The target was glucose 1-dehydrogenase from Actinomycetes, possibly a single domain of the enzyme. Its site was a largely nonpolar surface of loops and helices, with a few charged side chains. All structures and outcomes here were predicted computationally, and none was measured in an experiment.

Target sequence: MGGRLQGKTALVTGSTSNIGRAIATAFAAEGAHVVVSGRNGERGRAVVAEIRAAHGRADFVEADLDGTAAASDRLAEEASRVLGGRIDILVNNAGIFPGSTTTDTDEETFDRVYAVNVKAPYFLTAAVAPAMVRAGGGAIINLGSWVARLGIPVGTLYSSTKGAVETLTRAWAAEFGPRGVRVNAISPGVIVPPVDEGAAHPAEIMMKGTPAGGIGTPDAIAHAAVWLASDEAAFVHGTVVDVDGGRVGAAVIAA

Starting sequence of the 64-residue minibinder: MDPDVMFHMFFFTISLGLLKANPGTSEEKIKEVARKFMKLAEKQFGSGYLDDMQEILDKILAMQ

Predicted structure:
Amino acid sequence: MGGRLQGKTALVTGSTSNIGRAIATAFAAEGAHVVVSGRNGERGRAVVAEIRAAHGRADFVEADLDGTAAASDRLAEEASRVLGGRIDILVNNAGIFPGSTTTDTDEETFDRVYAVNVKAPYFLTAAVAPAMVRAGGGAIINLGSWVARLGIPVGTLYSSTKGAVETLTRAWAAEFGPRGVRVNAISPGVIVPPVDEGAAHPAEIMMKGTPAGGIGTPDAIAHAAVWLASDEAAFVHGTVVDVDGGRVGAAVIAA
Amino acid sequence: MDPDVMFHMFFFTISLGLLKANPGTSEEKIKEVARKFMKLAEKQFGSGYLDDMQEILDKILAMQ
């Protein structure tokens, strides 16, 4: 029985699959009207159908968040219209994560990753937050990553964008918090959607020696997102919540 | 690129990079983990990404 987000409206970016899909589904199960958003209309409509089959409220808004202010403005406007003129909750989840090393990164890739992972949520927040302020409240949840805080020897470009997002979380909490808008982040660990196979996922190697000892699922992130979006988190501002099985917080002794 | 493929390739790269950075990890262990990722990718997405994954593996093994 849902109800923790009853009557709330939410926009979840990058919600046609994986973590974003799990967040959108969990929000709807708790009583929110959710806009599912992404580039893939077929996947997006499937998520909406799944939510509606479970008696939730959802709509799909196609968007390619390419880092331009115009693309973010269009999504904010269309999502607001679909949600009856109000976005109570924004989840900045859309992102790309090409594998690269520092010396293999060309300028086009650099600019594209920053456009999607930093500029797009920046301008989407700029488009959505003022109306939240005028309405007297709102909640913004950003997606970080454990790689923003633990140095890993690959994927440096992606890691830097998640560091930027974690910094923006704190800065936006200071900027908008006094006006009734809470801004927080979830920092996922090694999260893999469930597979039908019985064998362990090879990404589990990244969790060896950690408290949890294994990978998480998108639902683990979705549970934290529901909490942060709800009035239960009214005193939570500017935090980055690790949902990572202890990946960041506990020392691991190399064998 | 399909987001699910991009996610799989990213975790493939990170896992191998971390293993390579650990002085105690044998080349055989790195290859073993790589094969597990490749097998899963083939089941989920078909064989079209296996050459790309092999190139990533070769680069990781060549890191100093």
């Amino acid at each position: 029985m849902g109800g923790r987000l009853q009557g709330k409206t939410a926009l979840v970016t990058g919600s046609t699959s994986n973590i974003g899909r799990a967040i959108a589904t969990a929000f709807a199960a708790e009583g929110a009207h959710v806009v599912v958003s992404g580039r893939n209309g077929e996947r997006g409509r499937a998520v909406v159908a799944e939510i509606r089959a479970a008696h939730g409220r959802a709509d799909f808004v196609e968007a390619d968040l390419d880092g331009t202010a115009a693309a973010s403005d269009r999504l904010a406007e269309e999502a607001s219209r679909v949600l009856g003129g109000r976005i109570d909750i924004l989840v900045n989840n859309a992102g790309i994560f090409p594998g690269s090393t520092t010396t293999d990164t060309d300028e086009e890739t650099f600019d594209r990753v920053y456009a999607v992972n930093v500029k797009a949520p920046y301008f989407l927040t700029a488009a959505v937050a003022p109306a939240m302020v005028r309405a007297g409240g709102g909640a913004i949840i950003n997606l970080g990553s454990w790689v923003a805080r633990l140095g890993i020897p690959v994927g440096t470009l992606y890691s830097s964008t998640k560091g930027a997002v974690e910094t923006l979380t704190r800065a936006w909490a200071a900027e908008f918090g006094p006006r009734g808008v809470r801004v927080n982040a979830i920092s996922p660990g090694v999260i893999v959607p469930p597979v039908d196979e019985g064998a362990a996922h090879p990404a589990e190697i990244m969790m060896k020696g950690t408290p949890a000892g294994g990978i998480g699922t998108p639902d683990a992130i979705a549970h934290a997102a529901v909490w942060l979006a709800s009035d239960e988190a009214a005193f939570v501002h500017g935090t980055v919540v690790d949902v990572d099985g202890g990946r960041v917080g506990a020392a691991v002794i190399a064998a | 690129m399909d987001p699910d493929v991009m996610f799989h390739m990213f975790f493939f790269t990170i896992s191998l990079g971390l293993l390579k950075a650990n002085p105690g990890t044998s080349e055989e262990k790195i290859k073993e983990v790589a094969r597990k990722f490749m097998k899963l990718a083939e089941k989920q997405f078909g064989s079209g990404y296996l050459d790309d994954m092999q190139e990533i593996l070769d680069k990781i093994l060549a890191m100093q």

Initially, binder helix 1 lay against target residues including Phe97, Trp146, Val154, Tyr158 and Met206, while helix 2 met His201 to Ala203. Binder Asp2 and Asp4 formed salt bridges with target Arg43. Every swap was made in the binder, and each mutant was compared with the baseline, the best design up to that point.

The mutant p.Phe7Tyr/p.Ile14Leu ranked higher than the starting design and became the baseline. In helix 1, Tyr7 kept the packing on target Phe97 and Ile191, exchanged Val192 and Pro193 for Asn18, and hydrogen-bonded to the Ile191 backbone, which a phenylalanine side chain cannot do. Leu14 retained target Met206 but met Val147 in place of Trp146, Ile152 and Val154. Binder Ser15 also gained contact with Met206. The hydrogen bond was a plausible source of the improvement, although neither swap was tested alone.

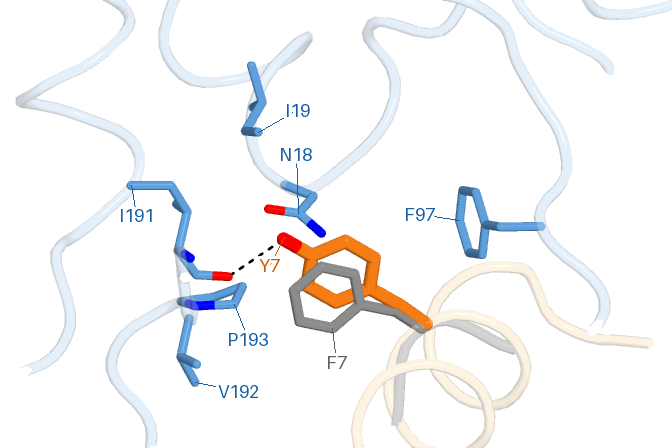
Swap p.Phe7Tyr near target Asn18, Phe97 and Ile191, with the old side chain gray, the new one orange and target residues blue. Only one of the repeated predictions is pictured each time, with dashes for its possible hydrogen bonds; only those that persist from model to model count as bonds in the text.

The pair p.Leu19Asn/p.Leu40Tyr was predicted to be severely damaging. Binder Leu19 in helix 1 had rested on target Ile205, and Leu40 in helix 2 on target His201. The mutant could not be placed on the target with confidence, so its contacts offered no explanation. A polar amide beside isoleucine or a bulky ring replacing leucine could each have been responsible.

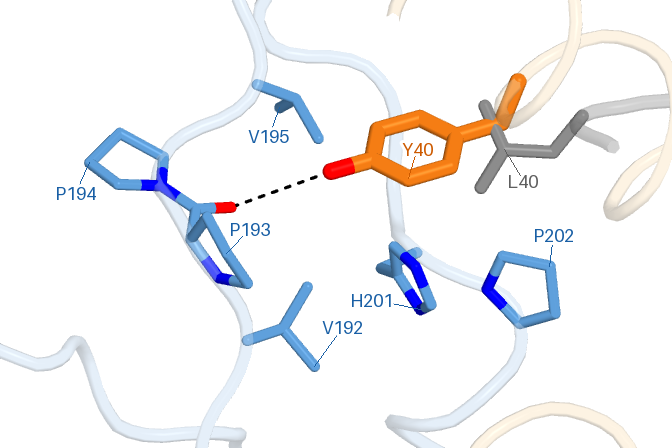
Swap p.Leu40Tyr with target Val195, His201 and Pro202.

With p.Met6Glu/p.Thr25Val, the ranking was essentially unchanged, and the baseline stayed. Like methionine, Glu6 in helix 1 lay against target Ile96 and Phe97, and it added a hydrogen bond to the Phe97 backbone. The cost of partly burying a charge may have offset that bond. Binder position 25, in a loop, had no persistent target contact with either side chain.

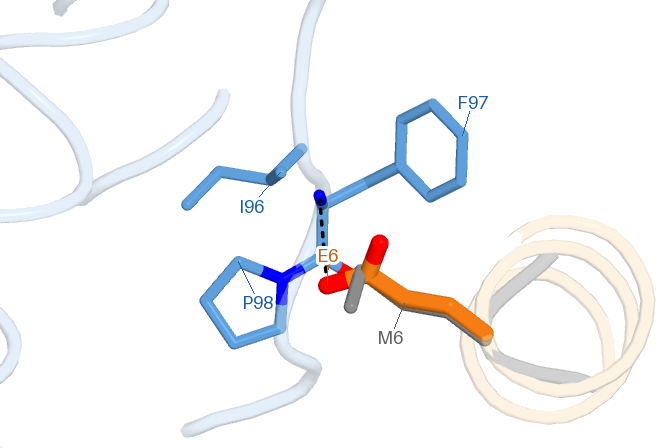
Swap p.Met6Glu with target Ile96 and Phe97.

The mutant p.Phe12Met/p.Lys36Ala was superior by the score and replaced the baseline. Position 12 in helix 1 had no stable target contact before or after. In helix 2, Ala36 packed on target Pro202 as lysine had, while binder Leu19 lost target Ile205. These contacts did not explain the gain. Alanine favors helices and can meet a proline ring without bringing a charge, but an effect of Met12 within the binder was also possible.

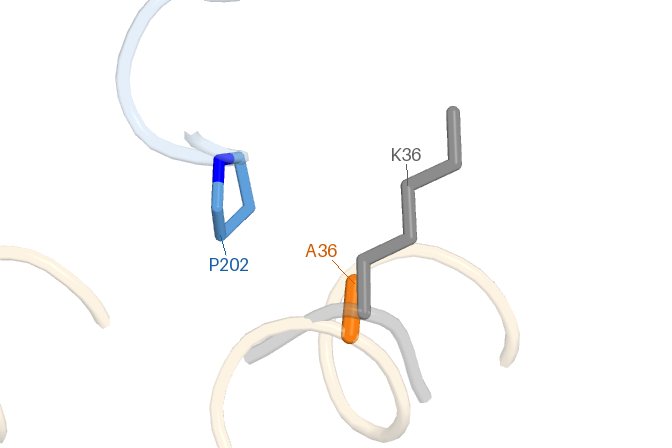
Swap p.Lys36Ala with target Pro202.

Combining p.Met6Ile/p.Leu14Val was predicted to be harmful, and the mutant was dropped. Ile6 kept target Phe97 but lost Ile96, and Val14 traded target Val147 for Trp146 and Ile152 while keeping Met206. Binder Lys43 gained a salt bridge to target Asp196, and binder Lys59 lost one to target Asp104. Both new side chains branch at the beta carbon, which may have suited helix 1 poorly and limited their reach.

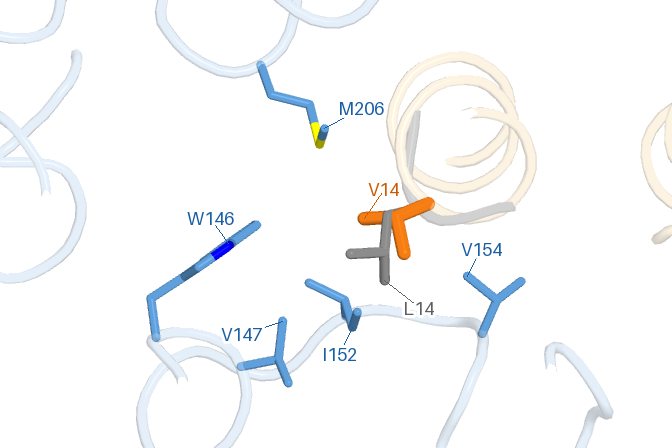
Swap p.Leu14Val with target Trp146, Val147, Ile152 and Met206.

The mutant p.Phe10Thr/p.Ile60Leu ranked far lower. Phe10 in helix 1 had packed on the rings of target Phe97 and Tyr158, whereas Thr10 reached only Phe97. Binder Tyr7 also lost Phe97 and binder Met63 lost target Val154, although Leu19 regained target Ile205. Position 60 in helix 3 only grazed Val154 with either residue. Removing the ring from an aromatic cluster was the likelier cause, though it was not isolated.

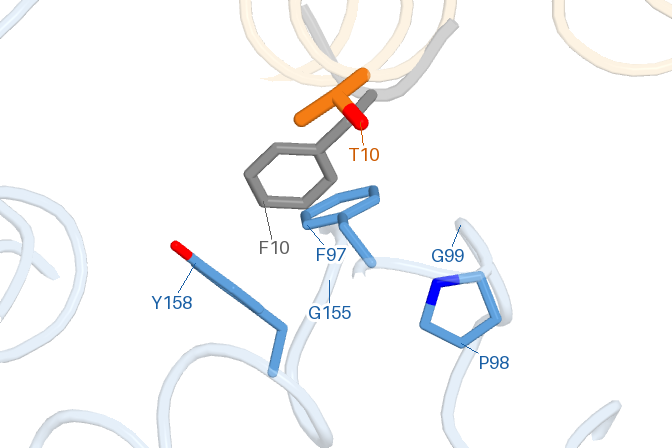
Swap p.Phe10Thr with target Phe97 and Tyr158.

The swaps p.Thr13Ser/p.Lys43Met were predicted to be tolerated, with no clear gain, and were not kept. Thr13 in helix 1 had packed on target Gly99 and Val154, which the smaller serine only brushed. Met43 in helix 2 gave up the lysine's salt bridge to target Glu197 and found no lasting partner. Binder Met63 lost Val154, while Leu19 recovered target Ile205. The salt bridge appeared dispensable, perhaps because water competes for such charges.

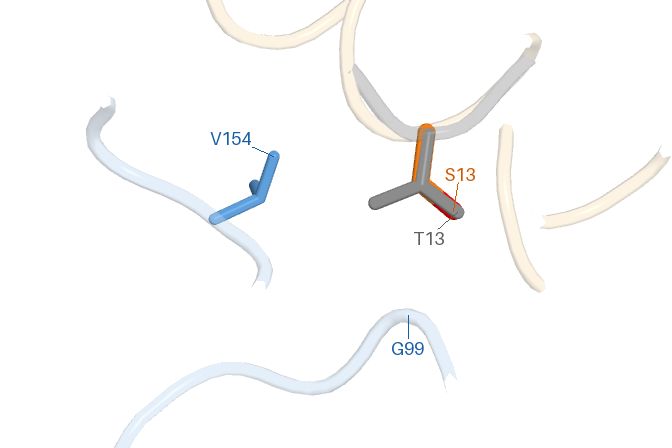
Swap p.Thr13Ser with target Gly99 and Val154.

The mutant p.Phe11Leu/p.Leu40Lys ranked about level with the baseline, which was retained. Phe11 in helix 1 had packed on target Val190, Ile191, Val192 and Met206, while leucine touched these, His201 and Ala203 only lightly. Lys40 kept target His201, added Pro202 and formed a salt bridge with Asp196. Binder Leu19 gained target Ile205, and binder Phe37 gained His201. Either both swaps mattered little, or their effects cancelled.

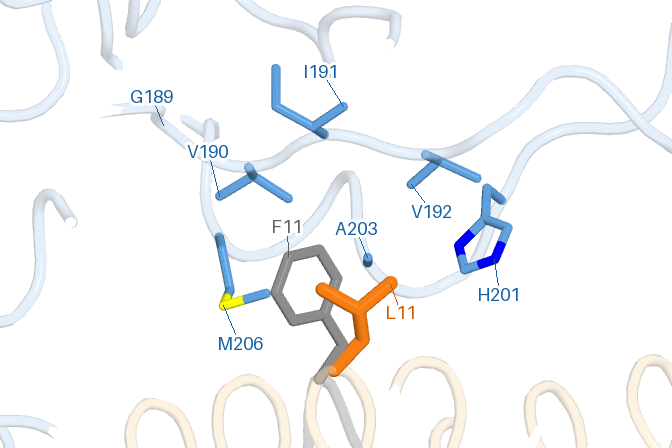
Swap p.Phe11Leu with target Val190, Ile191, Val192 and Met206.

In helix 2, p.Val33Phe/p.Phe37Ile was predicted to be very harmful. Val33 had only skimmed target Pro202, and the larger phenylalanine reached Ile205. Ile37 held target Pro202 but lost the contact that Phe37 had made with Ala203. Binder Ala36 left Pro202 as Leu40 met it. Moving the ring one helical turn may have disturbed how this helix sat against the target.

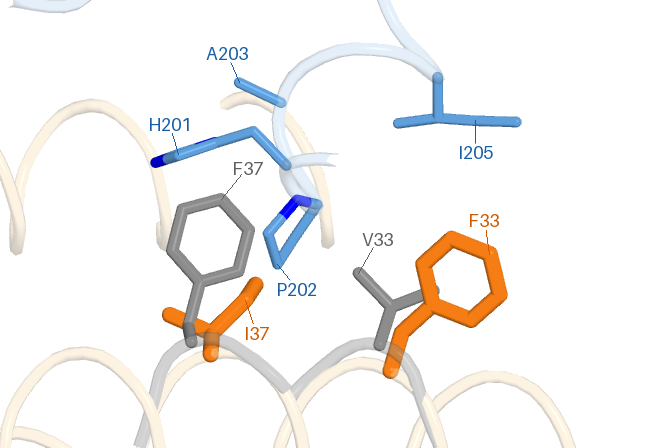
Swaps p.Val33Phe/p.Phe37Ile with target Pro202, Ala203 and Ile205.

The mutant p.Leu14Phe/p.Gly17Phe was inferior by the score. Phe14 met target Trp146, Ile152, Val154 and Met206 but not Val147, and Phe17 packed on target Pro153 and Val154, which glycine had scarcely reached. Binder Leu19, Leu40 and Lys43 gained contacts too. However, binder Phe10, Phe11 and Ser15 lost target Phe97, Ile191 and Met206, respectively, suggesting that the added bulk displaced helix 1.

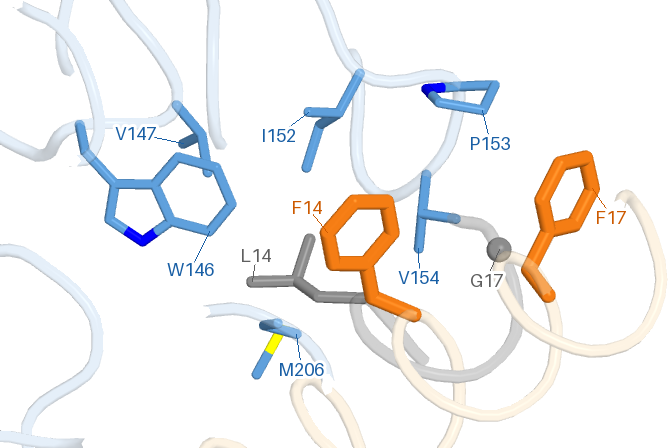
Swaps p.Leu14Phe/p.Gly17Phe with target Trp146, Ile152, Pro153, Val154 and Met206.

The combination p.Phe11Leu/p.Ser15Ala was predicted to be advantageous and was carried forward as the baseline. Leu11 again replaced firm packing with light contact around target Val190 to Val192, and Ala15 lay on target Met206 as serine had. Alanine better matches a nonpolar neighbor and is the stronger helix former. Since Leu11 had brought no gain alongside Lys40, Ala15 was the more likely contributor, although the differing partner swaps left this uncertain.

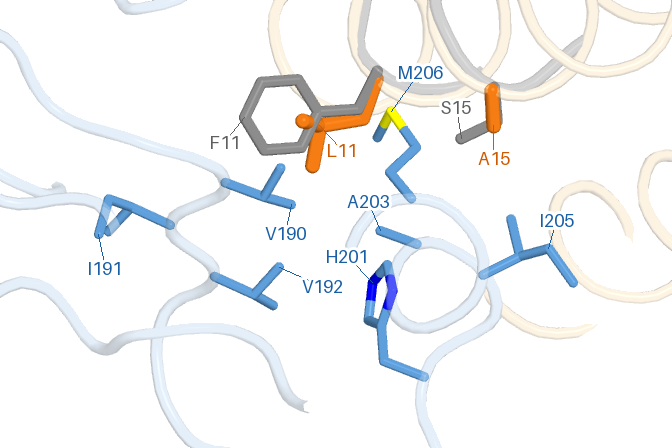
Swaps p.Phe11Leu/p.Ser15Ala with target Val190, Val192, Ala203 and Met206.

The mutant p.Asp2His/p.Ala15Tyr ranked much lower. In the binder's N-terminal loop, His2 lay against target Arg43 without the salt bridge made by aspartate. Tyr15 kept target Met206 and extended to Ala203. The lost charge pair, crowding by a large ring where small residues had fitted, or both could have accounted for the drop.

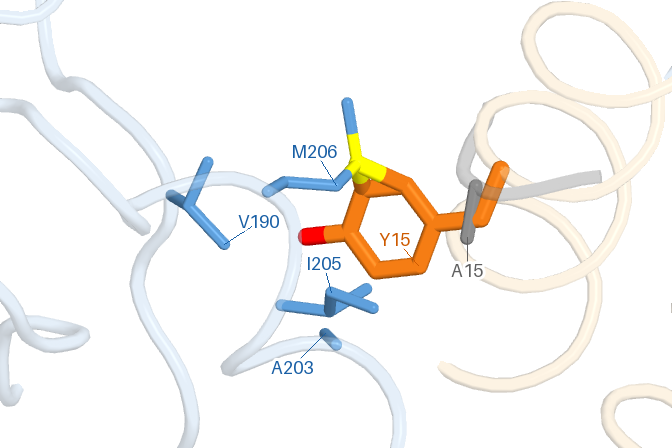
Swap p.Ala15Tyr with target Ala203 and Met206.

The pair p.Asp2Ser/p.Tyr7Ile was predicted to be damaging. Ser2 made only slight contact with target Arg43, and binder Asp4 lost its salt bridge to that residue too. Ile7 packed on target Asn18 and Phe97 but lost Ile191, including the backbone hydrogen bond. Binder Met6 lost target Ile96, while Leu11 gained target Ala203. The start of helix 1 had thus shed polar anchors, a plausible reason for the decline.

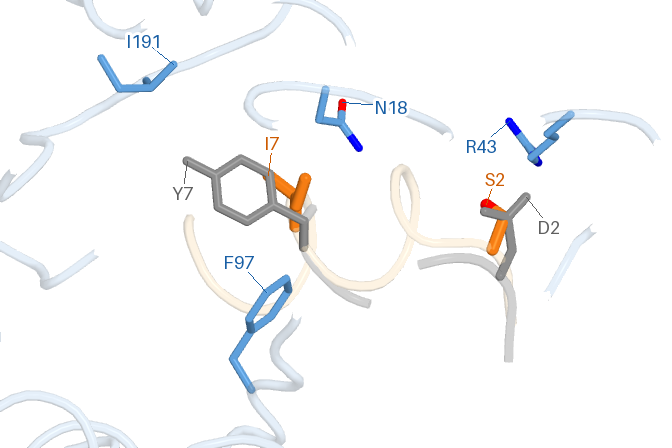
Swaps p.Asp2Ser/p.Tyr7Ile with target Asn18, Arg43, Phe97 and Ile191.

By the score, p.Asp2Tyr/p.Gly17Pro was greatly inferior. Tyr2 gave up the salt bridge and hardly reached target Arg43. Pro17 packed on target Pro153 and Val154 more closely than glycine had, but binder Met6 lost target Ile96 and Phe97, and binder Thr13 lost Val154. Proline lacks the amide hydrogen that a helix needs, so distortion of helix 1 may have compounded the missing charge.

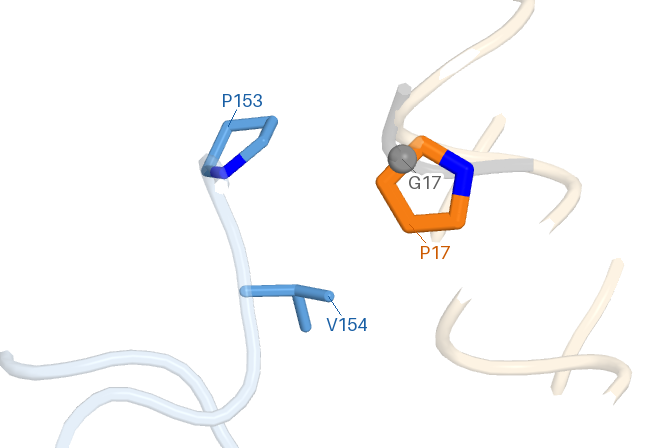
Swap p.Gly17Pro with target Pro153 and Val154.

The mutant p.Tyr7Ile/p.Leu18His ranked lower, leaving the baseline in place. Ile7 again lost the packing and hydrogen bond to target Ile191. Binder Leu18 in helix 1 had covered target Trp146, Ile152 and Met206, of which the more polar histidine kept only Met206. New contacts from binder Leu14, Ala21 and Phe37 to target Ile152, Pro153 and His201, respectively, apparently did not compensate.

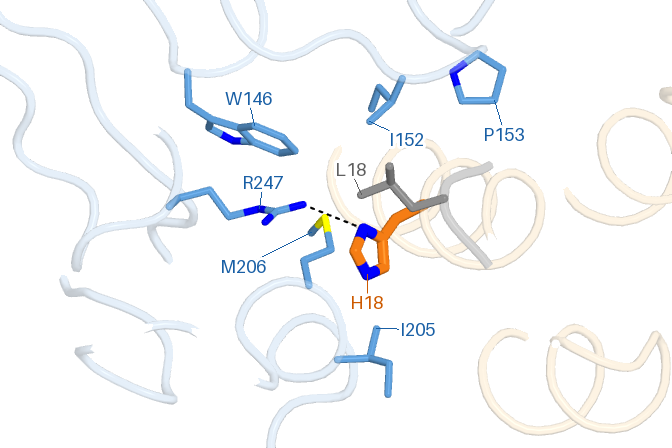
Swap p.Leu18His with target Trp146, Ile152 and Met206.

The best design overall carried p.Phe7Tyr/p.Phe11Leu/p.Phe12Met/p.Ile14Leu/p.Ser15Ala/p.Lys36Ala. It ranked far higher than the starting design, and its interface was predicted with confidence.

Final sequence: MDPDVMYHMFLMTLALGLLKANPGTSEEKIKEVARAFMKLAEKQFGSGYLDDMQEILDKILAMQ

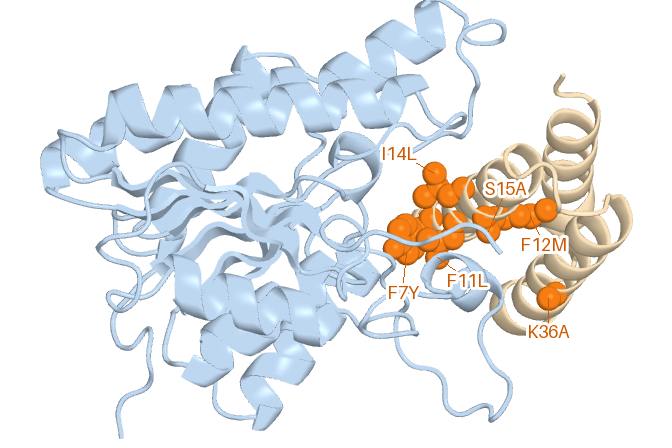
The whole final complex, with the target pale blue, the binder pale orange and side chains that differ from the start as orange spheres.

Because swaps were made in pairs, preferences at single positions remained inferences. The predictions favored an interface carried by binder helix 1, with tyrosine at position 7 hydrogen-bonding to the backbone of target Ile191 and phenylalanine at 10 against target Phe97 and Tyr158. They favored leucines at binder positions 14 and 18 and a small alanine at 15 around target Met206, with leucine at 19 by target Ile205. In helix 2, Ala36 and Phe37 suited target Pro202. Aspartates at binder positions 2 and 4 matched target Arg43, and every mutant that replaced Asp2 ranked lower.

Binder positions 11, 13 and 43 appeared more permissive, as did 6 for glutamate and 40 for lysine. The predictions argued against large rings at binder positions 14, 15, 17 and 33, proline within helix 1, polar replacements for Leu18 and Leu19, and removing the rings at 7, 10 or 37. They favored side chains sized to the target's nonpolar surface, since extra contacts alone often came without a higher rank.